# Side-chain changes in an antibody against a Bacteroidota general stress protein

The target is a general stress protein from Bacteroidota. Its site is a mostly helical surface where leucines lie among acidic glutamates, with a strand at one edge.

Target sequence: MGFFDQLFGKQGGEEQQAALPWQPLRSLNDLEAALAQSENEKIVLFKHSTRCSISSMAKKRLERSWDYAEGQGPKMYFLDLIAYREISNAIAEELGVMHQSPQLIVVQNGQALMDCSHSDIRWEELQAVL

Starting antibody Fv: VH: QVQLVQSGAEVKKPGSSVKVSCKASGGSSKNIRFSWVRQAPGQGLEWMGSIRSIFGTANYAQKFQGRVTITADESTSTAYMELSSLRSEDTAVYYCARDEFLSRGHWGQGTLVTVSS VL: DIQMTQSPSSVSASVGDRVTITCRASQGIYSFLNWYQQKPGKAPKLLIYAASNLASGVPSRFSGSGSGTDFTLTISSLQPEDFATYYCQQWGGIPTFGQGTKVEIK

Predicted structure:
Amino acid sequence: MGFFDQLFGKQGGEEQQAALPWQPLRSLNDLEAALAQSENEKIVLFKHSTRCSISSMAKKRLERSWDYAEGQGPKMYFLDLIAYREISNAIAEELGVMHQSPQLIVVQNGQALMDCSHSDIRWEELQAVL
Amino acid sequence: QVQLVQSGAEVKKPGSSVKVSCKASGGSSKNIRFSWVRQAPGQGLEWMGSIRSIFGTANYAQKFQGRVTITADESTSTAYMELSSLRSEDTAVYYCARDEFLSRGHWGQGTLVTVSS
Amino acid sequence: DIQMTQSPSSVSASVGDRVTITCRASQGIYSFLNWYQQKPGKAPKLLIYAASNLASGVPSRFSGSGSGTDFTLTISSLQPEDFATYYCQQWGGIPTFGQGTKVEIK
Repeated sequence: MGFFDQLFGKQGGEEQQAALPWQPLRSLNDLEAALAQSENEKIVLFKHSTRCSISSMAKKRLERSWDYAEGQGPKMYFLDLIAYREISNAIAEELGVMHQSPQLIVVQNGQALMDCSHSDIRWEELQAVL
Repeated sequence: QVQLVQSGAEVKKPGSSVKVSCKASGGSSKNIRFSWVRQAPGQGLEWMGSIRSIFGTANYAQKFQGRVTITADESTSTAYMELSSLRSEDTAVYYCARDEFLSRGHWGQGTLVTVSS
Repeated sequence: DIQMTQSPSSVSASVGDRVTITCRASQGIYSFLNWYQQKPGKAPKLLIYAASNLASGVPSRFSGSGSGTDFTLTISSLQPEDFATYYCQQWGGIPTFGQGTKVEIK
């Protein structure tokens, strides 16, 4: 948590990683802007089920593996599948990727470069595409 | 400016096939989604199918399944629609459209296909 | 397939009138609905996408609303160039169009 880091600073010789900077998708306009950003850089879309332990474990695994400095790394977009089914369906339609829950999709120039789901969401596979 | 230019009008006999082309220019040349829509004289719009240029797999309306083939050539930014076993009721203006986010924002000029003996 | 029912099939109106056109989908389509304008001999022109987003270059007198199954296109003050046929089109499933609404000069 950024507050905890501000309060106590860095510990000893171990550096603290910046938290994964999730950007929530809460509207079709948010999705449109994210896809436009993919014209400039690779982006990552993560579809998360807030009520699913597999999805929670995948999310935590990404967060623990995140090793970019603040302001570095790809833009990471987060979709709450339970709250925003419409956006999930729009992602599938726009990218031509069959819906899965949870699902991670790497996008460049409006095109899905890779998608993976469930337990196949792994840091190493994400890094290989970035 | 995105522009779509379609091939010219055609007169066909029943039982033959027609292949209409649609070339996109302006805007991104990659991963274009093309849709085909037709309009018979005095009638409404009818969606036929679509394709993303990069995947090569088309989706078709059930009415046209088995008679229509939609293809795309990403290197030339061109989509094609071929309709086989033509009948007189296939006489129509055939439009291509290029999708933008969640829309069919850019349309070709239309291609009149007349099916007569 | 998802069927789209437009109402009315035609309307006779004067310049300056407010015109309202509705579409009903046979099942829920979220906001996955577009509106098009078509004049005789011309290709359709996109007006509204995703139920309520105004397409580039379209005058602000056009607006769209609705979600789920019931959708509305409104022209707040009809202009001479707005006499045309209007179509809704859903993309919640395999795309289908409504049958069209002709807006005619009174």

Numbering runs sequentially along each chain. All structures and binding effects here came from computer prediction, not from laboratory measurement.

In the starting model, heavy-chain F101 and L102 lay against the target's leucine patch and E94, while heavy-chain R33 paired with target E93. Light-chain Y30, S31 and F32 gathered around target E86. Each design was compared with the reference, the best design up to that point.

## Heavy-chain L102V

L102V was predicted to be strongly unfavorable. In CDR-H3, the leucine had touched target L28 and E94, and its backbone had hydrogen-bonded to E94. The variant could not be placed reliably. Valine is shorter and branches next to the backbone, so it may have lacked the necessary reach.

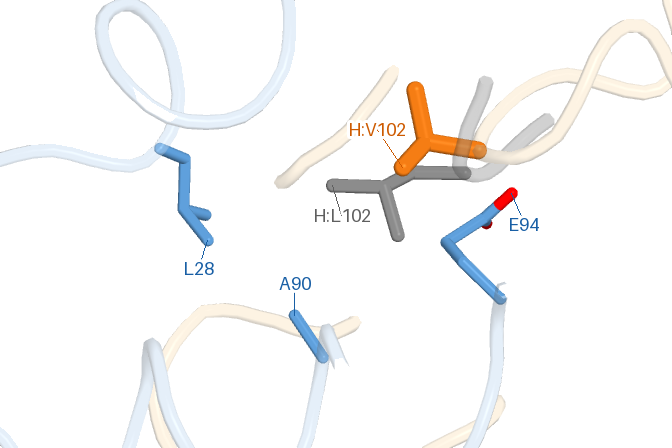
Heavy-chain L102V overlaid on the earlier pose near target L28, A90 and E94, with the old side chain gray, the new one orange and target residues blue. Dashes in these pictures mark polar contacts in a single prediction; a bond that most other predictions lack is treated as absent in the text.

## Heavy-chain T57A + light-chain F32Y

This variant was predicted to bind far less tightly than the reference. T57, in CDR-H2, had made no lasting contact, whereas F32, in CDR-L1, had rested on target E86, N89 and A90. No dependable pose emerged, and this design alone could not separate the substitutions.

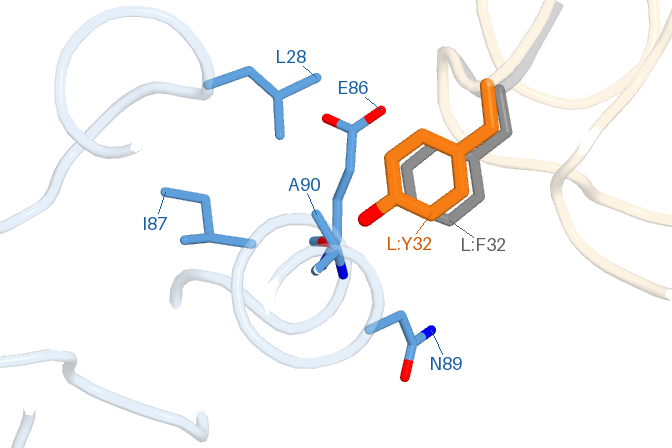
Light-chain F32Y overlaid on the earlier pose near target L28, E86, N89 and A90.

## Heavy-chain F101H

F101H severely compromised predicted affinity. This CDR-H3 phenylalanine had spanned target L28, L31, E32, L35 and E94, and with histidine the binding position became uncertain. A smaller, more polar ring probably suited the leucines poorly.

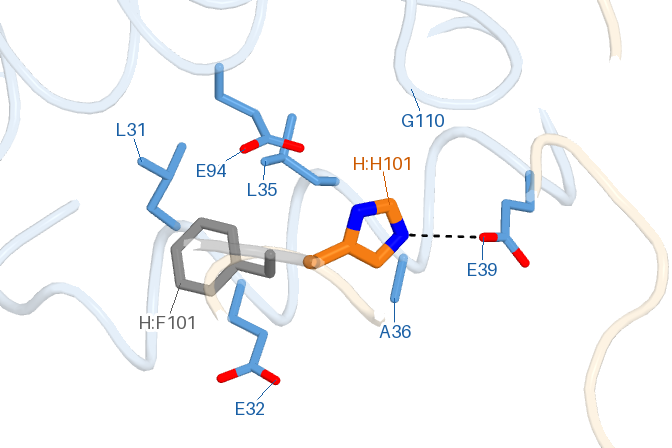
Heavy-chain F101H near target L31, E32, L35 and E94.

## Light-chain P95S

Predicted affinity for P95S stayed about the same. Neither residue engaged the target from this CDR-L3 position. Elsewhere, heavy-chain F55 reached target G96 and the light-chain G93 backbone bonded to target E93, while heavy-chain N31 lost its hydrogen bond to target G110. The substitution was not kept.

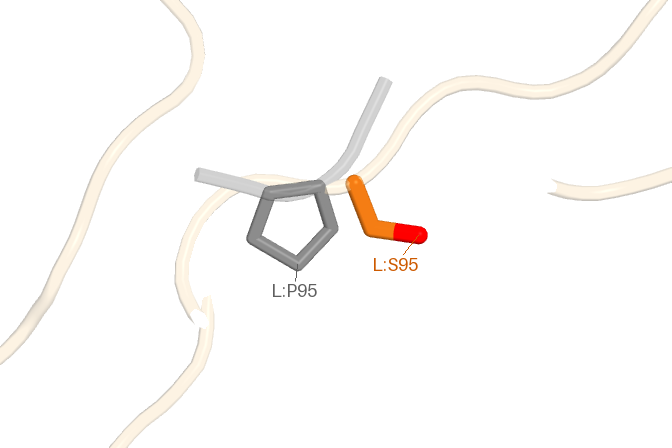
Light-chain P95S, with no target residue close enough to draw.

## Heavy-chain I54Q + light-chain A50V

The pair was computed to be unfavorable. I54, in CDR-H2, had leaned on target Q111, and A50, in CDR-L2, had grazed target L28. The variant had no trustworthy pose, so lost nonpolar contact and crowding near L28 both remained possible causes.

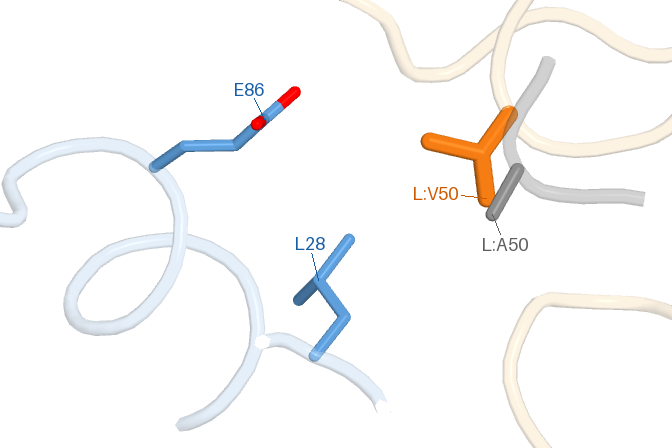
Light-chain A50V near target L28 and E86.

## Heavy-chain F55M + light-chain F32I

This design was expected to bind less tightly than the reference, and it docked differently. Heavy-chain position 55 went from brushing target L95 to contacting N40. Light-chain position 32 left target E86, N89 and A90 for Q111 and L113. Removing either ring could have unsettled the original arrangement.

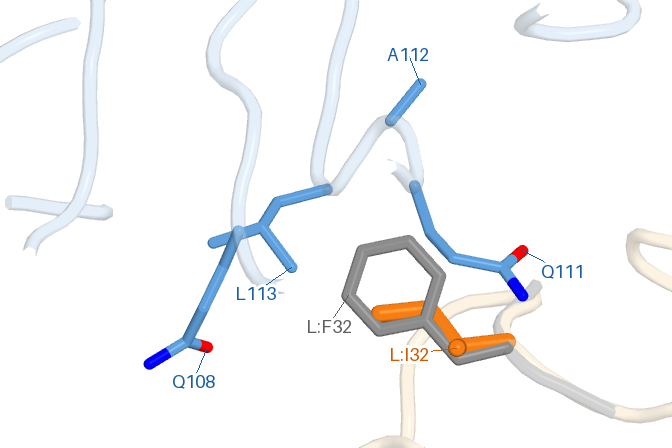
Light-chain F32I near target Q111 and L113, with the old binder overlaid on the new pose.

## Heavy-chain R104L

R104L boosted predicted affinity and became the reference. Neither side chain held a contact with the target, but its CDR-H3 neighbors shifted. F101 traded side-chain contact with target E94 for a backbone hydrogen bond, and L102 left target L28 and gained E93. The benefit was presumably indirect, perhaps through loop shape.

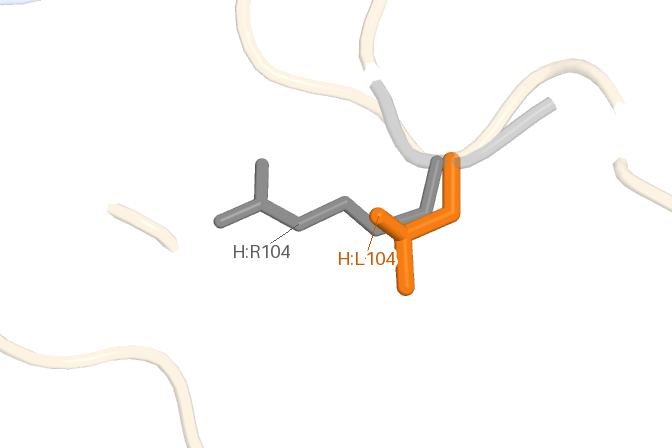
Heavy-chain R104L, with no target residue close enough to draw.

## Heavy-chain R33K + light-chain F32V

Predicted affinity went down for this pair. In CDR-H1, R33 had formed salt bridges with target E93 and E94 and bonded to the E93 backbone; lysine kept only the E93 salt bridge. F32 had covered target L28, E86, N89 and A90, while valine merely skimmed L28. Both replacements offered less surface to the target, and either could have caused the decline.

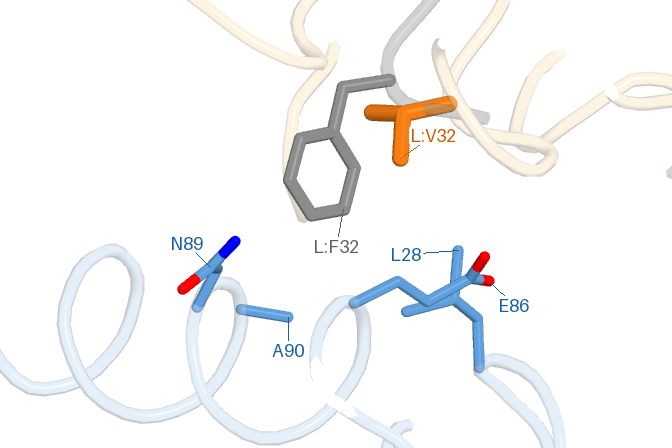
Light-chain F32V near target L28, E86, N89 and A90.

## Light-chain G93P

G93P was favorable in the prediction and joined R104L in the reference. The glycine had no persistent contact, and proline only brushed target E93. Heavy-chain L102 returned to target L28, and both it and F101 settled against E94, though F101 gave up its backbone bond. Proline restricts the backbone and may have steadied CDR-L3.

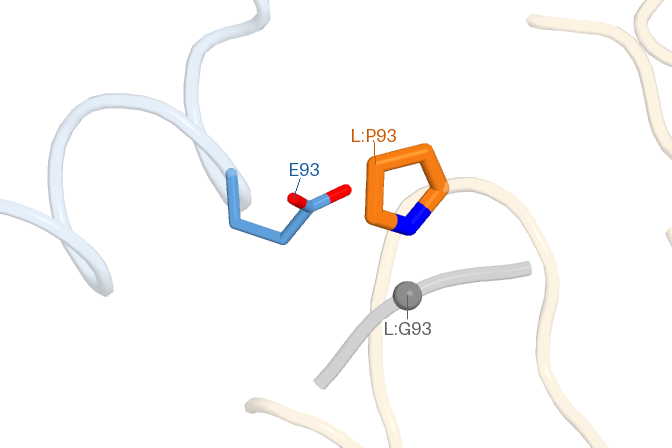
Light-chain G93P near target E93, with the old binder overlaid on the new pose.

## Heavy-chain S103R

The S103R variant was modelled as binding much less tightly than the reference. Where the CDR-H3 serine had been unengaged, arginine formed a salt bridge with target E32. However, heavy-chain R33 lost its salt bridge to target E93, and heavy-chain R52 lost its bond to that residue's backbone. The new charge pair apparently came at the expense of more useful interactions.

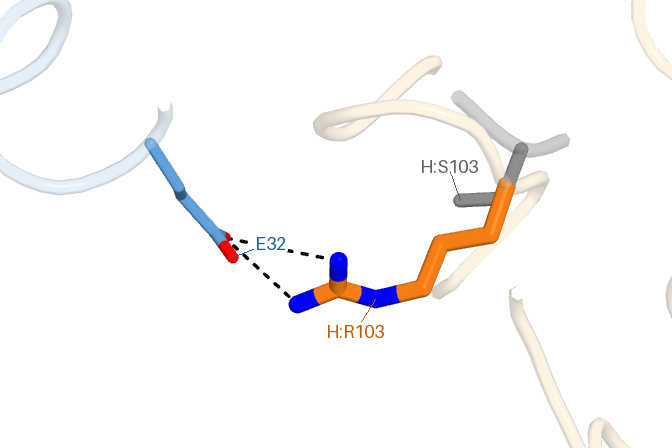
Heavy-chain S103R near target E32.

## Light-chain Y30I

Y30I sharply reduced predicted affinity. The CDR-L1 tyrosine had lain against target E86 and hydrogen-bonded to N89; isoleucine retained only the E86 contact. Besides lacking the hydroxyl, a branched side chain may have fitted this surface less well than a flat ring.

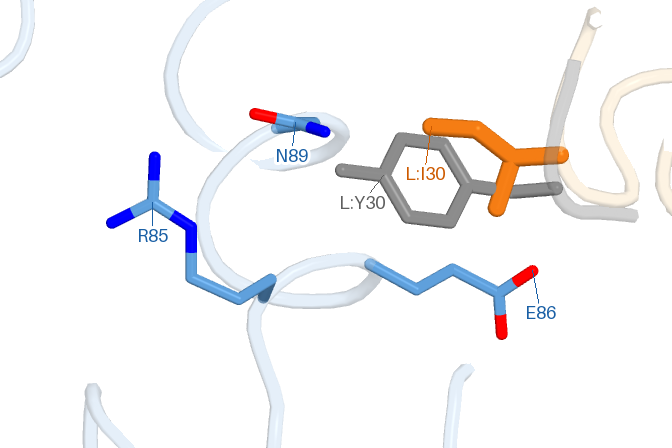
Light-chain Y30I near target R85, E86 and N89.

## Light-chain F32Y

With F32Y alone, computed affinity was essentially unchanged. Tyrosine preserved contact with target L28, E86 and A90, let go of N89, and added hydrogen bonds to the E86 and A90 backbone. Those bonds may only have repaid the cost of taking a hydroxyl out of water. The reference stayed as it was.

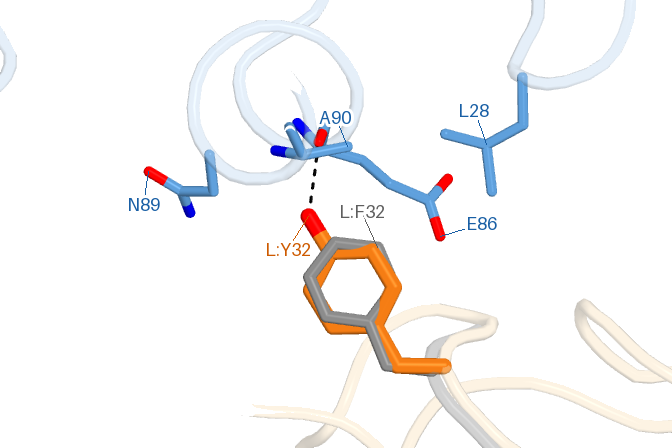
Light-chain F32Y near target L28, E86, N89 and A90.

## Heavy-chain K30S + light-chain P95S

This combination was predicted to be unfavorable. In CDR-H1, serine replaced the lysine's glancing contacts with target N109 and Q111 with a hydrogen bond to Q111, while light-chain position 95 stayed out of contact. Heavy-chain N31 lost its bond to target G110, and light-chain Y30 its bond to target N89. The earlier neutral P95S result cast suspicion on K30S, although the reference had since changed.

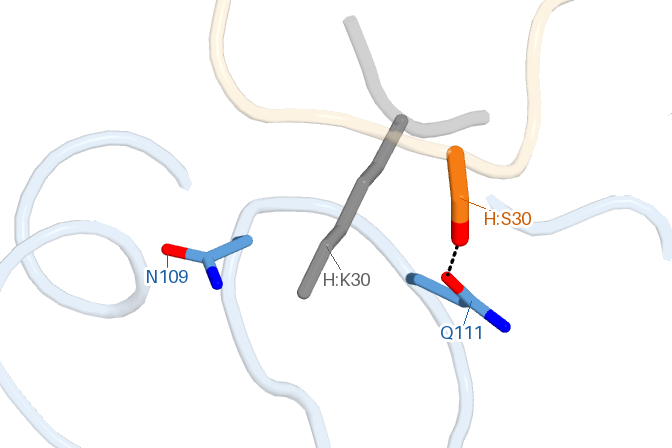
Heavy-chain K30S near target N109 and Q111.

## Light-chain F32Q

The F32Q variant was expected to bind more weakly than the reference. Glutamine kept contact with target E86 but gave up L28, N89 and A90, and light-chain Y30 lost its bond to N89. A flexible amide seemed unable to cover what a broad ring had.

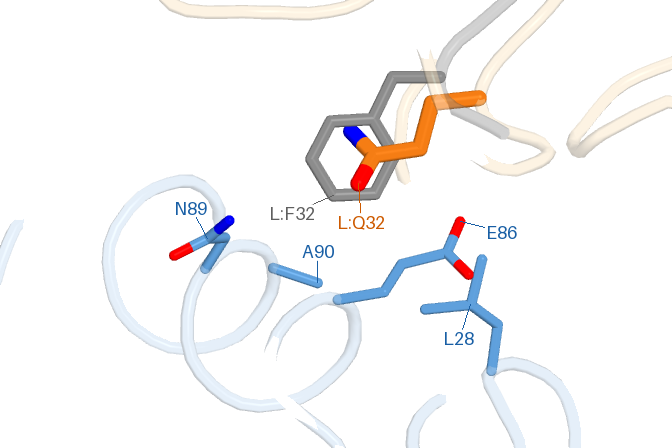
Light-chain F32Q near target L28, E86, N89 and A90.

## Heavy-chain F101N

F101N cut predicted affinity drastically. Phenylalanine had covered target L28, L31, E32, L35 and E94, and the asparagine variant found no convincing pose. As with histidine, the likely problem was a smaller, polar side chain facing a hydrophobic patch.

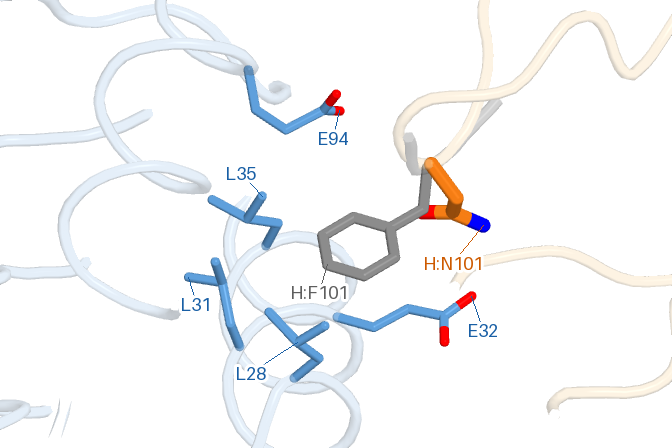
Heavy-chain F101N overlaid on the earlier pose near target L28, L31, E32, L35 and E94.

## Heavy-chain D99A + light-chain F32Y

Predicted affinity went up, and both substitutions entered the reference. Tyrosine again added bonds to the backbone of target E86 and A90. Position 99, in CDR-H3, made no lasting contact as either residue. Heavy-chain R33 switched its salt bridge from target E93 to E94, while the hydrogen bonds from heavy-chain N31 to target G110 and from light-chain Y30 to target N89 disappeared.

Since F32Y alone had been neutral on the same reference, the gain pointed to D99A, by itself or together with tyrosine. Removing a negative charge may have helped against this acidic site.

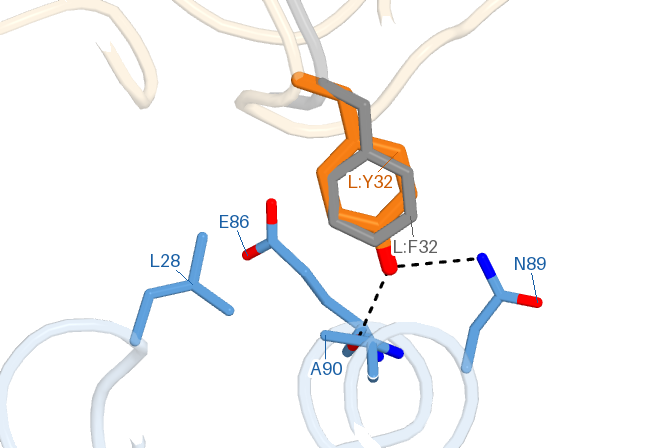
Light-chain F32Y near target L28, E86, N89 and A90.

## Light-chain Y30F

Y30F had no clear predicted effect and was not kept. Phenylalanine maintained the contact with target E86 and also reached R85. The tyrosine was no longer bonding to N89, so in this background the ring appeared sufficient.

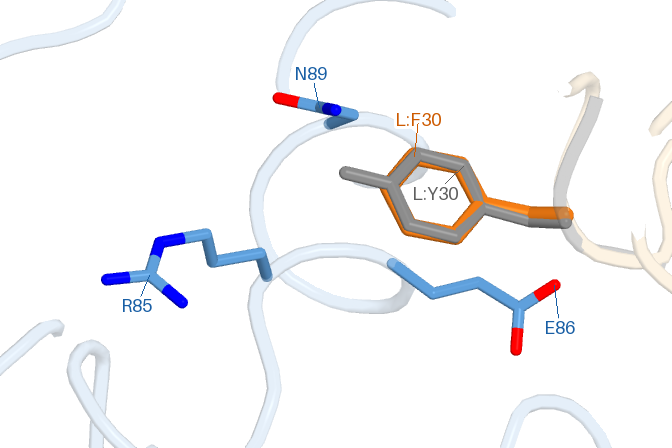
Light-chain Y30F near target R85, E86 and N89.

## The resulting antibody

The best design carried heavy-chain D99A + R104L and light-chain F32Y + G93P. It was predicted to bind far better than the start, with a confidently modelled interface.

Final sequences: VH: QVQLVQSGAEVKKPGSSVKVSCKASGGSSKNIRFSWVRQAPGQGLEWMGSIRSIFGTANYAQKFQGRVTITADESTSTAYMELSSLRSEDTAVYYCARAEFLSLGHWGQGTLVTVSS VL: DIQMTQSPSSVSASVGDRVTITCRASQGIYSYLNWYQQKPGKAPKLLIYAASNLASGVPSRFSGSGSGTDFTLTISSLQPEDFATYYCQQWGPIPTFGQGTKVEIK

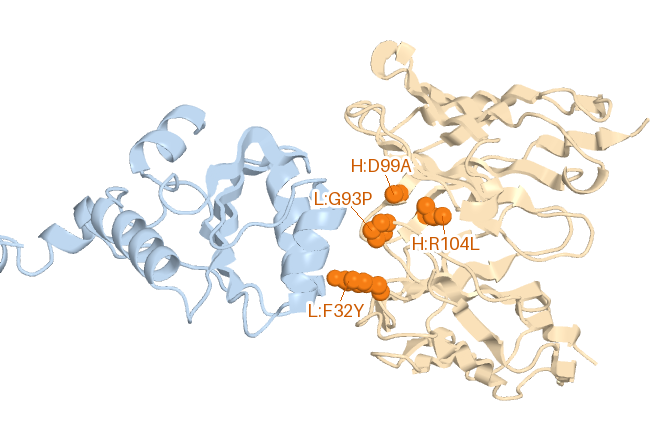
The final complex, with the target pale blue, the binder pale orange and side chains that differ from the start as orange spheres.

## What the target wants

The predictions favored large hydrophobic side chains over target L28, L31 and L35: phenylalanine at heavy-chain 101, with leucine beside it at 102. They also favored aromatic rings at light-chain 30 and 32 around target E86, where either phenylalanine or tyrosine served.

Polar contacts completed the modelled interface. Heavy-chain R33 and R52 engaged target E94 and the neighboring backbone, light-chain S31 bonded to target E86, and light-chain Y49 to target E32, though none was tested in isolation. Gains came with changes that had little direct contact: uncharged residues at heavy-chain 99 and 104, and proline at light-chain 93.

The predictions argued against polar residues at heavy-chain 101, valine at 102, arginine at 103, and giving up either light-chain ring. An added salt bridge or hydrogen bond was no guarantee of improvement, especially when existing contacts were lost along the way.